The target is acetolactate synthase from Rhodobacterales.

Target sequence: MTIRLSALALLLPGLGVSASAGLSPALAEDLAVPSGQPVRFLERLTDRPATGPTARFRFVAPDLAAMLDRLGYAQVEADLSYLCESYALPRLGEPRPSLVVISLSAEPTEFADPAPEVAQVFEAYRPVETGCEWEAF

Starting binder sequence: MRKVEVELDEELIEKMRELARRAEARGAETAEVFYVLEEEPGTEIFLVVQYQRQGDKAVFEAIIYTKEVDEDGEEEYYDRLAARVENIQ

This is the structural model for those sequences.
Amino acid sequence: MTIRLSALALLLPGLGVSASAGLSPALAEDLAVPSGQPVRFLERLTDRPATGPTARFRFVAPDLAAMLDRLGYAQVEADLSYLCESYALPRLGEPRPSLVVISLSAEPTEFADPAPEVAQVFEAYRPVETGCEWEAF
Amino acid sequence: MRKVEVELDEELIEKMRELARRAEARGAETAEVFYVLEEEPGTEIFLVVQYQRQGDKAVFEAIIYTKEVDEDGEEEYYDRLAARVENIQ
């Protein structure tokens, strides 16, 4: 049995395979939270590097509306608290902010359109030595 | 100078009412929404409207966030409370 190989075909190996150069998952890794819903970090809004009374950490959680419906707000708030303790606290510098705000948005609603139809929740926490203490608004 | 002002007018109050209505319909005890107030090279300004249910009270805040990019390309954020309202039924 004869195998026929054309030398000219060697230059055709679908250069189109690959390399879709990861541009855009500029967003960080998926984060594990108690509800199991997918969560990704979006951005941090912190006052000038010197100081700020509040550090805000925004996350995208595409299933947020379904989690609210299926699991209720207490479970969603547990995810926010967990993000404060597991994500925000290790990333606080000195001087430490007096307040940490964690927010979830079902879509990354930033410079595009206001999206009042998009589910977006938040909670505020006081960073203390033992974790994040919930703070009323 | 970056003096963007937001008035507690009927339009803002209606944004607050709608935010609360949507939150309650979803079973959420907090909600927020962002509005873009200004987009210029190196400067973006947002209005953040926030709602929290506190027992029998509905509490709202409107916060202005300013994002600036300095000469070195570093992003800086500033915030200030523009309004706080309770029970706007």
């Amino acid at each position: 049995m004869t195998i026929r190989l054309s030398a000219l075909a060697l230059l055709l190996p679908g250069l189109g395979v690959s390399a879709s150069a990861g541009l855009s998952p500029a967003l960080a890794e998926d984060l594990a939270v108690p509800s199991g819903q997918p969560v990704r970090f979006l951005e941090r809004l912190t006052d000038r590097p010197a100081t700020g009374p509040t550090a805000r950490f925004r996350f995208v959680a595409p299933d947020l509306a379904a989690m609210l419906d299926r699991l209720g707000y207490a479970q969603v708030e547990a995810d926010l608290s967990y993000l404060c303790e597991s994500y925000a606290l290790p990333r606080l510098g000195e001087p430490r902010p007096s307040l940490v705000v964690i927010s979830l948005s079902a879509e990354p609603t930033e410079f595009a359109d206001p999206a009042p139809e998009v589910a977006q929740v938040f909670e505020a926490y006081r960073p203390v030595e033992t974790g994040c203490e919930w703070e009323a608004f | 100078m970056r003096k963007v002002e937001v008035e507690l007018d009927e339009e803002l109050i209606e944004k607050m009412r709608e935010l609360a209505r949507r939150a309650e319909a979803r079973g959420a005890e907090t909600a927020e929404v962002f509005y873009v107030l200004e987009e210029e090279p190196g400067t973006e300004i947002f209005l953040v409207v926030q709602y929290q249910r506190q027992g029998d009270k509905a509490v709202f805040e409107a916060i202005i966030y300013t994002k600036e990019v300095d000469e070195d390309g570093e992003e800086e954020y500033y915030d200030r409370l523009a309004a706080r309202v309770e029970n706007i039924q």

All structures and binding outcomes described here are computed predictions, and none has been measured in an experiment.

## Candidate 1: Glu39

The first candidate puts proline in place of Glu39, a residue in the binder's first strand with no stable contact to the target. Incorporating this change is predicted to reduce affinity sharply, so the starting design remains the current lead. The variant cannot be placed reliably on the target. Proline lacks a backbone NH and restricts backbone angles, so the likely cause is a distorted binder strand.

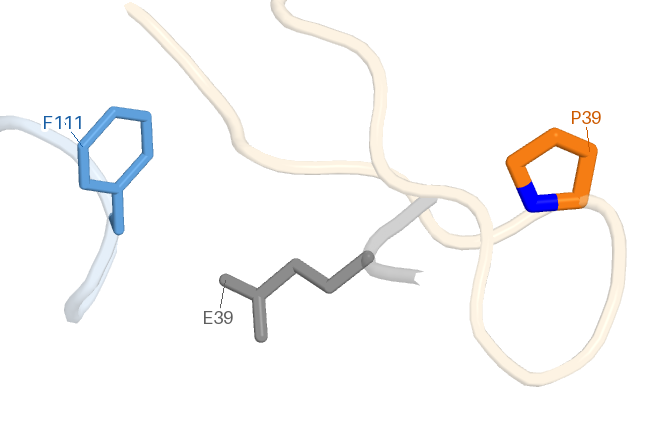
Proline (orange) in place of Glu39 (gray), with the variant overlaid on the earlier design's pose and target Phe111 in blue. Each close-up shows one of several predicted models, with close polar atoms joined by dashes; a bond that most other predictions lack is treated as absent in the text.

## Candidate 2: Phe60

Isoleucine goes in place of Phe60, which lies in the binder's third strand and only grazes target Phe137. For this binder, predicted association is strongly disfavored relative to the current lead. No dependable bound arrangement emerges. Such a marginal contact hardly explains the loss, and the aromatic ring may instead support the binder's own fold.

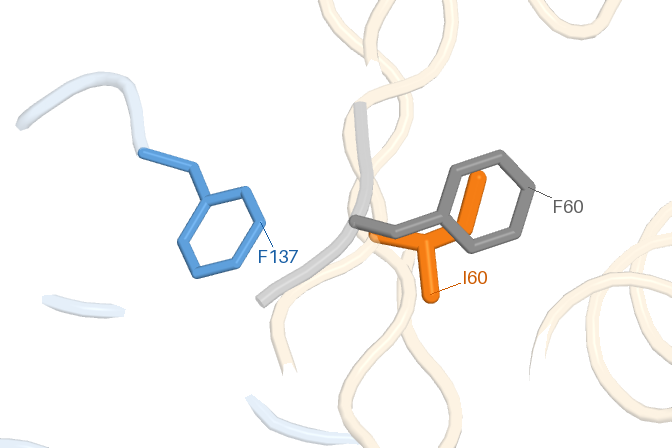
Isoleucine in place of Phe60, overlaid on the earlier pose, with target Phe137.

## Candidate 3: Asp79

This candidate has serine in place of Asp79, whose carboxylate in the binder's fourth strand sits close to that of target Asp47. Calculations indicate that the change favors complex formation, and it is carried forward in the current lead.

Binder Ser79 hydrogen-bonds to target Asp47, and binder Tyr65 now packs against and hydrogen-bonds to the same aspartate. The backbone of binder Tyr77 also pairs with that of target Arg48. Replacing a repelling charge with a small hydroxyl probably lets the strands settle together.

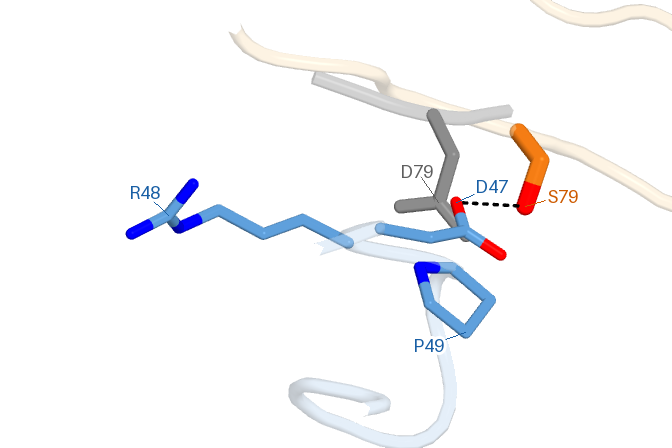
Serine in place of Asp79, with target Asp47, Arg48 and Pro49.

## Candidate 4: Phe34

The change is isoleucine in place of Phe34, a first-strand binder residue resting on target Phe111 and Ala112. With this variant, binding is expected to decrease relative to the current lead. Isoleucine reaches the same target residues, but a salt bridge between binder Glu76 and target Arg48 disappears. A smaller aliphatic group may cover this loop less well than a flat ring does.

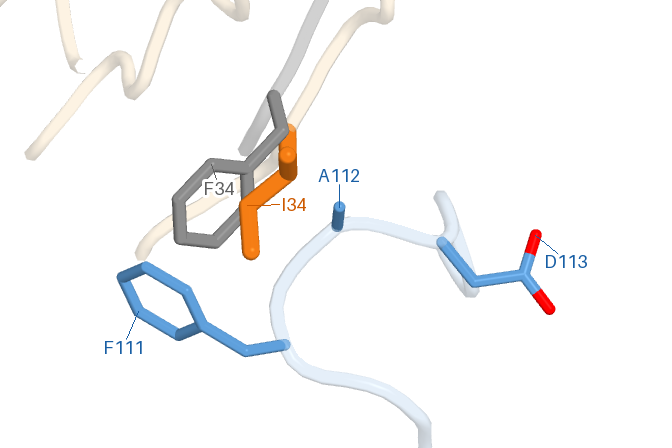
Isoleucine in place of Phe34, beside target Phe111, Ala112 and Asp113.

## Candidate 5: Ala28

Tyrosine stands in place of Ala28, a binder loop residue in light contact with target Leu68, Tyr73 and Val121. Incorporating it is predicted to reduce affinity greatly. The ring packs against target Leu68, Ala119 and Val121, while binder Arg26 loses both its packing on target Ala119 and its hydrogen bonds to the target backbone at Pro116 and Glu117. The added bulk seems to displace a useful neighbor.

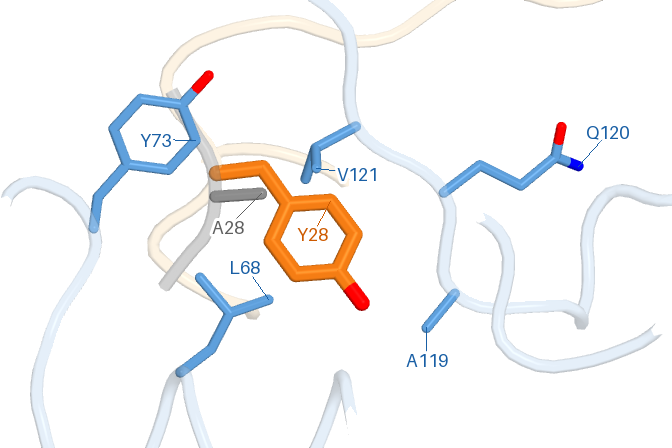
Tyrosine in place of Ala28, among target Leu68, Tyr73, Ala119 and Val121.

## Candidate 6: Thr30

Here the binder's first strand carries methionine in place of Thr30. The threonine hydrogen-bonds to target Tyr73 and to the backbone of target Phe122, and also packs against that phenylalanine. For this binder, computed association is heavily disfavored relative to the current lead. Its position on the target becomes uncertain, plausibly because methionine is longer and has no hydroxyl to serve those polar partners.

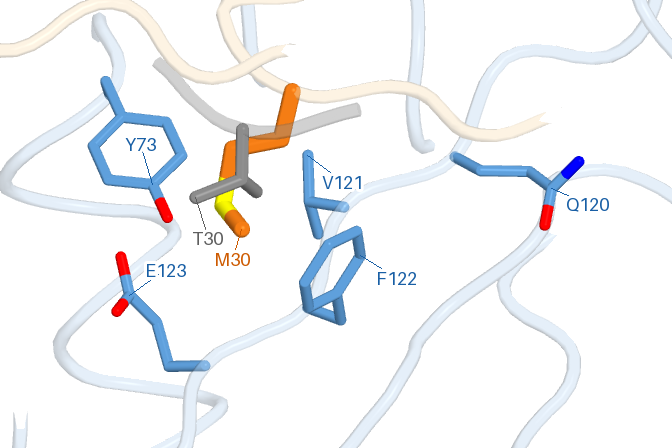
Methionine in place of Thr30, with target Tyr73, Val121 and Phe122.

## Candidate 7: Phe34

This candidate puts leucine in place of Phe34, the binder ring that lies against target Phe111 and Ala112. Calculations indicate that the change strongly disfavors complex formation.

Leucine keeps only the contact with target Phe111. Elsewhere, binder Tyr65 loses its hydrogen bond to target Asp47, binder Glu76 its salt bridge to target Arg48, and binder Arg84 its packing on target Phe137. Taken with the isoleucine result, this suggests that the ring's shape helps seat the binder and that hydrophobicity alone is insufficient.

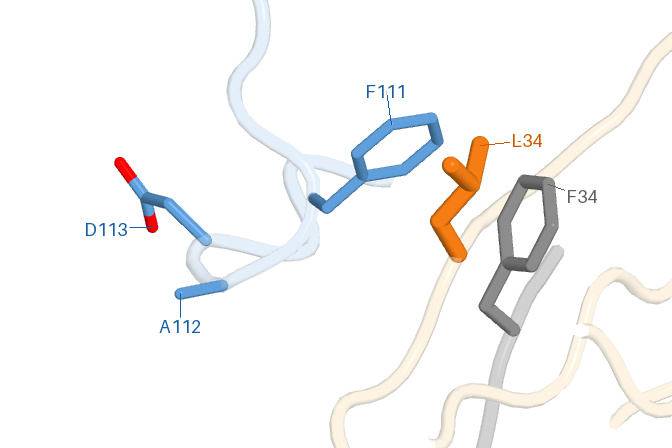
Leucine in place of Phe34, beside target Phe111, Ala112 and Asp113.

## Candidate 8: Glu76

Arginine goes in place of Glu76, which forms a salt bridge from the binder's fourth strand to target Arg48. With this variant, binding is expected to fall below that of the current lead. The charge reversal brings positive groups together, and their repulsion is the likeliest cause. Binder Gln54 gains a hydrogen bond to the backbone of target Phe137, but binder Gln50 and Arg84 stop packing against that residue.

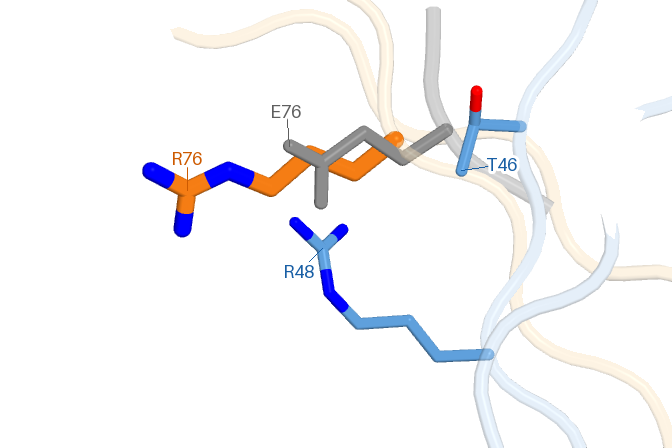
Arginine in place of Glu76, with target Thr46 and Arg48.

## Candidate 9: Thr30

The change is phenylalanine in place of Thr30, the binder residue hydrogen-bonded to target Tyr73 and the backbone of target Phe122. Incorporating it is predicted to cut affinity severely. As with methionine, no trustworthy complex results. Both replacements are larger and lack a hydroxyl, so the site appears to prefer a small polar residue, although the effects of size and hydrogen bonding cannot be separated.

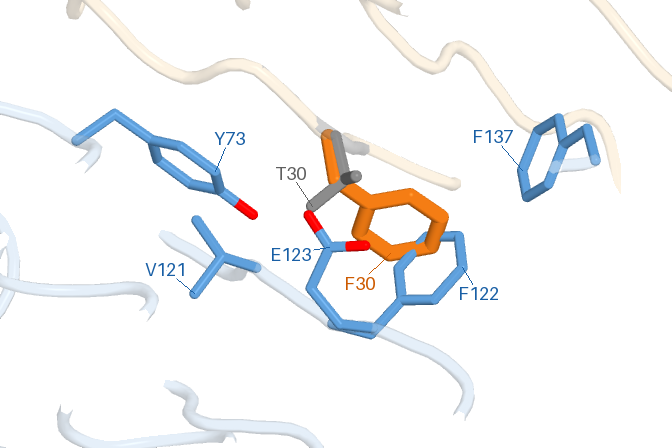
Phenylalanine in place of Thr30, overlaid on the earlier pose, with target Tyr73, Phe122 and Phe137.

## Candidate 10: Glu29

This candidate has glycine in place of Glu29, a binder loop residue that leans on target Tyr73. Its predicted association is favored over that of the current lead, so Gly29 is carried forward alongside Ser79.

Glycine only brushes target Tyr73, and binder Gln52 gains packing on target Trp134. The model loses the salt bridges from binder Glu32 to target Arg56 and from binder Glu76 to target Arg48, along with the hydrogen bond from binder Ser79 to target Asp47. These contacts do not readily explain the gain. Glycine may allow a more relaxed turn into the first strand.

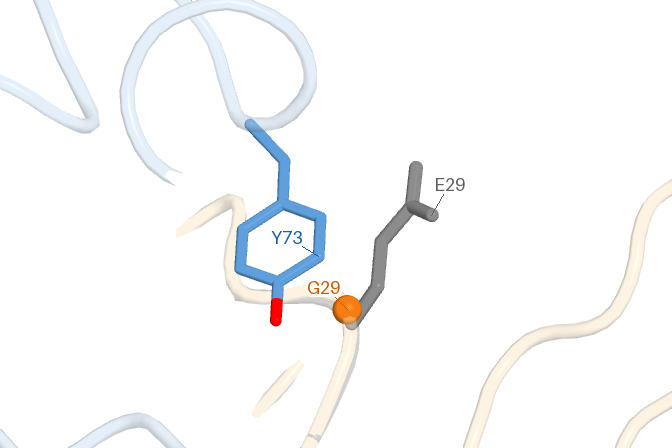
Glycine in place of Glu29, next to target Tyr73.

## Candidate 11: Gln52

Arginine stands in place of Gln52 in the binder's second strand. The glutamine hydrogen-bonds to target Glu123 and the backbone of target Phe137, and packs against target Trp134 and Phe137. Calculations indicate that the change disfavors complex formation.

Arginine lies against target Phe122 and Phe137 without making those hydrogen bonds. Packing on target Phe137 shifts from binder Gln50 and Glu61 to binder Gln54 and Arg84, and Arg84 gives up its hydrogen bond there. The longer side chain probably fits the local polar groups poorly, even with a target glutamate nearby.

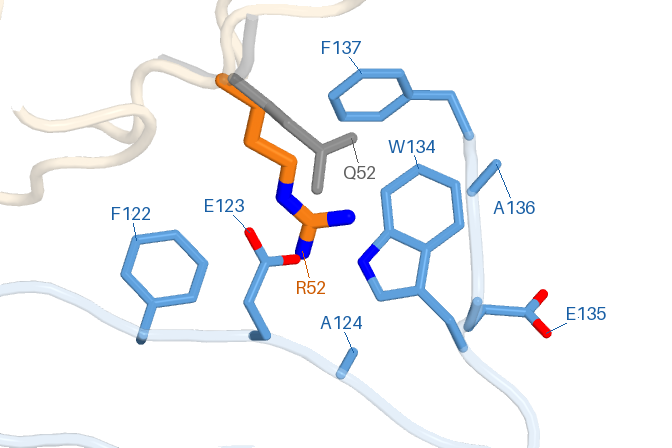
Arginine in place of Gln52, with target Phe122, Glu123, Trp134 and Phe137.

## Candidate 12: Gln54

Farther along the same binder strand, isoleucine goes in place of Gln54, which skims target Ala136 and Phe137. With this variant, binding is expected to weaken relative to the current lead. Isoleucine retains only a faint contact with target Ala136. Binder Arg84 gains packing on target Phe137, while binder Gln52 loses it on target Trp134. The cost may therefore be indirect, arising from a disturbed neighbor.

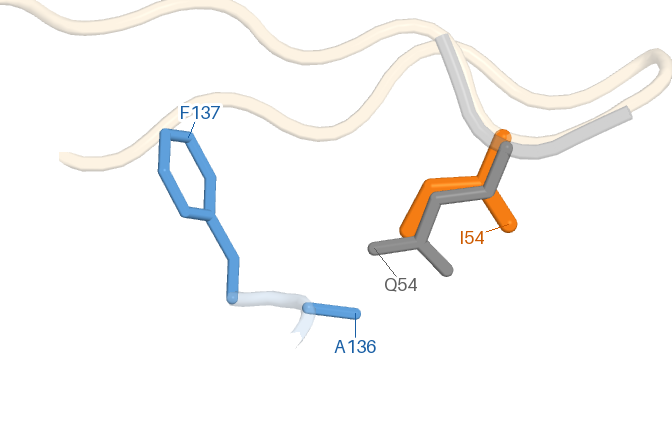
Isoleucine in place of Gln54, near target Ala136 and Phe137.

## Candidate 13: Gln52

This candidate puts asparagine in place of Gln52, the binder amide that engages target Glu123, Trp134 and Phe137. Incorporating it is predicted to lower affinity by a wide margin. Only packing on target Phe137 survives. Asparagine offers the same amide on a chain one carbon shorter, so this result and the arginine result suggest that both reach and chemistry matter.

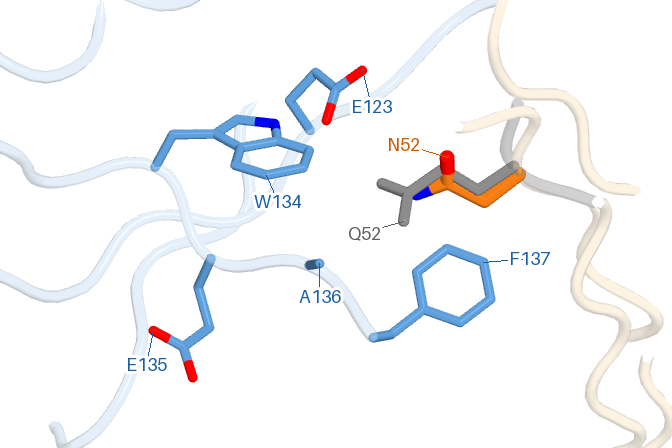
Asparagine in place of Gln52, with target Glu123, Trp134 and Phe137.

## Candidate 14: Tyr65

The binder's third strand receives leucine in place of Tyr65. The tyrosine hydrogen-bonds to target Asp47 and Arg56 and packs against target Asp47 and Phe111. For this binder, computed association is favored over the current lead, and Leu65 is carried forward with Gly29 and Ser79.

Leucine touches only target Phe111. Binder Arg22 also loses its packing on target Pro116, and binder Arg26 its hydrogen bond to that proline's backbone. The contacts alone do not account for the improvement. Perhaps a compact nonpolar group suits the phenylalanine, and the tyrosine's hydrogen bonds did little to repay the cost of shedding water.

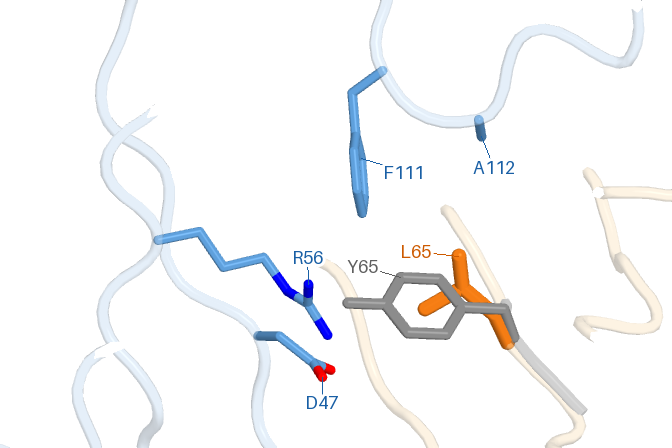
Leucine in place of Tyr65, with target Asp47, Arg56, Phe111 and Ala112.

## Candidate 15: Val59

The change is isoleucine in place of Val59, a third-strand binder residue set against target Phe137. Calculations indicate that it is roughly neutral toward complex formation, and the current lead keeps valine. Isoleucine preserves the packing, and binder Arg26 gains a hydrogen bond to the backbone of target Val118. There seems to be room for an extra carbon but little reward for it.

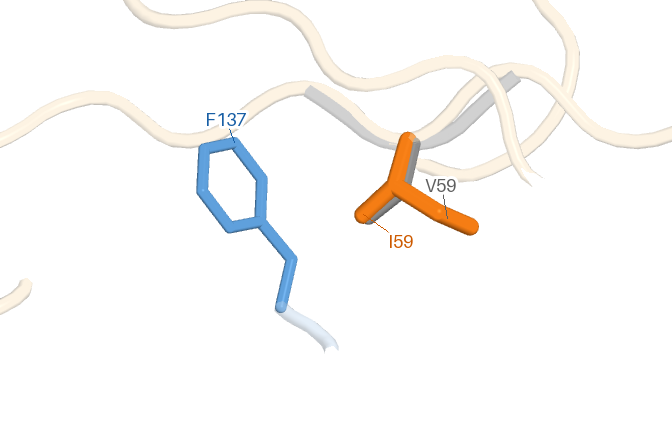
Isoleucine in place of Val59, beside target Phe137.

## Candidate 16: Gly29

Methionine goes in place of Gly29, the binder loop residue that scarcely meets target Tyr73. With this variant, binding is expected to decrease relative to the current lead. Methionine packs against that tyrosine, as glutamate does in the starting design. Both rank below glycine, which supports the inference that backbone freedom or small size is worth more here than the contact.

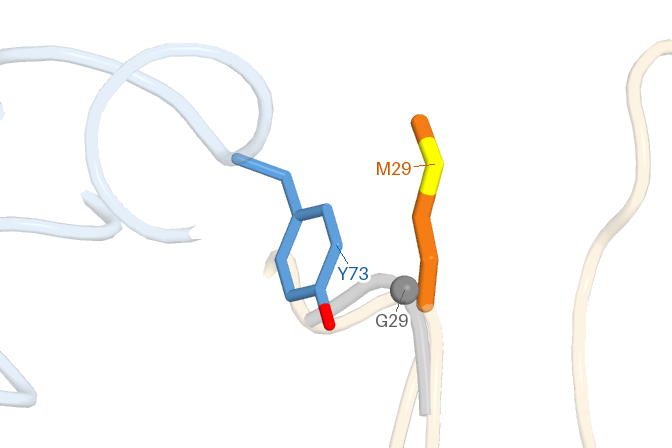
Methionine in place of Gly29, next to target Tyr73.

## Candidate 17: Gln50

This candidate has lysine in place of Gln50, which extends from the binder's second strand onto target Phe122 and Phe137. Incorporating it is predicted to leave affinity about the same, and it is not adopted. Lysine maintains that packing but brings its positive charge near target Arg56, while binder Arg26 gains a hydrogen bond to the backbone of target Val118. The length of the side chain may matter more than its tip.

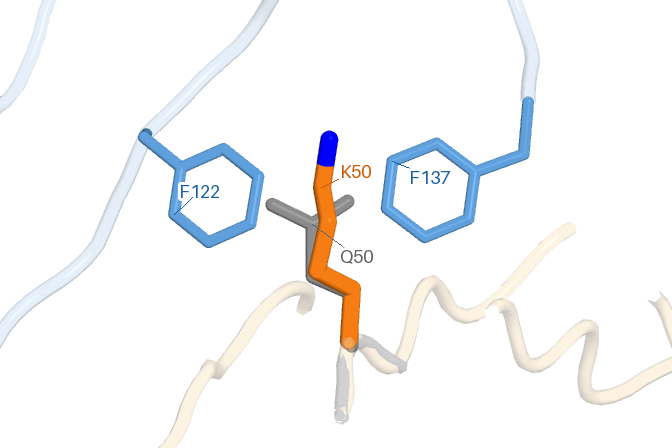
Lysine in place of Gln50, with target Phe122 and Phe137.

## Candidate 18: Gly27

Threonine stands in place of Gly27, a binder loop residue at the fringe of target Leu68 and Tyr73. For this binder, predicted association is on par with the current lead, which stays unchanged. Threonine makes only glancing contact with target Leu68, Gly72 and Tyr73, and binder Arg26 again hydrogen-bonds to the backbone of target Val118. The position is probably too peripheral for this change to count.

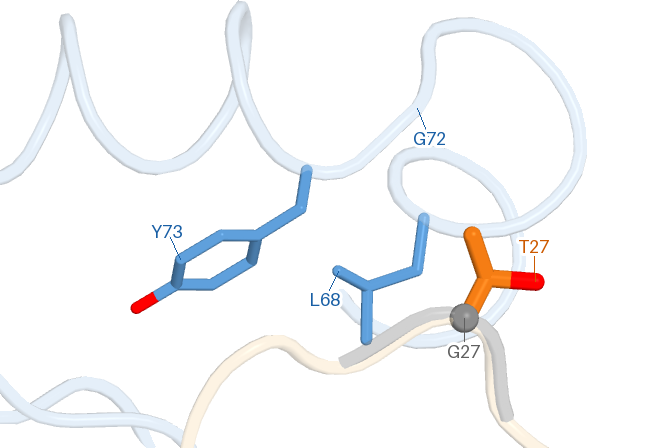
Threonine in place of Gly27, near target Leu68, Gly72 and Tyr73.

## Candidate 19: Glu61

Arginine goes in place of Glu61, a third-strand binder residue lying against target Phe137. Calculations indicate that the change is about neutral toward complex formation, so the current lead keeps glutamate. Arginine packs against the same residue. Since opposite charges fare alike, the contact likely depends on the hydrocarbon part of each side chain.

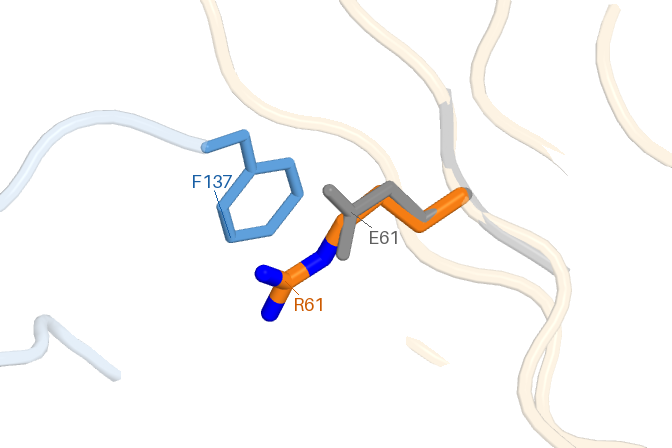
Arginine in place of Glu61, beside target Phe137.

## The resulting design and what the predictions favor

The best design overall is candidate 14, with glycine in place of Glu29, leucine in place of Tyr65 and serine in place of Asp79. It is predicted to bind far better than the starting design, and its interface is modelled with confidence. The hydrogen bond from binder Ser79 to target Asp47, absent in candidate 10, is present in this model.

Final binder sequence: MRKVEVELDEELIEKMRELARRAEARGAGTAEVFYVLEEEPGTEIFLVVQYQRQGDKAVFEAIILTKEVDEDGEEEYYSRLAARVENIQ

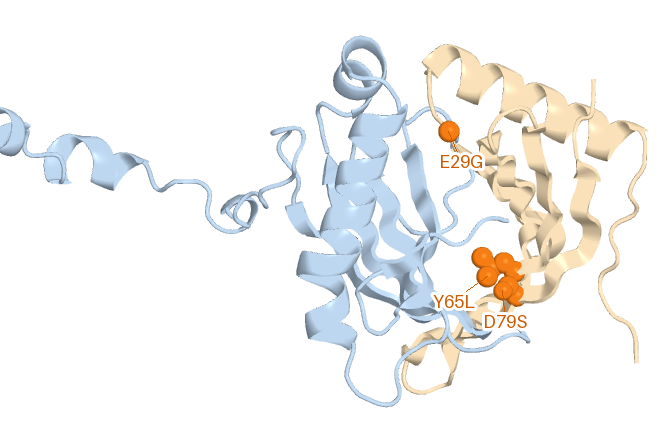
The whole final complex, with the target in pale blue, the binder in pale orange and the side chains that differ from the start as orange spheres.

The predictions favor an interface built on binder Thr30, Phe34 and Gln52, where every replacement tried does worse. Position 30 suits a small hydroxyl-bearing side chain that reaches target Tyr73 and the backbone of target Phe122. Position 34 suits an aromatic ring against target Phe111 and Ala112. Position 52 suits an amide long enough to span target Glu123 and the backbone of target Phe137.

Around these anchors, the models prefer a small neutral polar residue at binder position 79, opposite target Asp47, where binder Tyr77 can then pair with the backbone of target Arg48. They also prefer leucine at binder position 65, against target Phe111, and glycine at binder position 29. Binder positions 50, 59 and 61 supply packing around target Phe137, and each tolerates the alternative tried, as does the peripheral position 27.

In the binder, the predictions argue against an acid at 79 or a base at 76, since each faces a like charge on the target. They also disfavor bulk at 28 to 30, aliphatic substitutes at 34 and isoleucine at 54. Little contact with the target does not make a position free to change: proline at 39 and isoleucine at 60 both bring large predicted losses, possibly by disturbing the binder's own fold.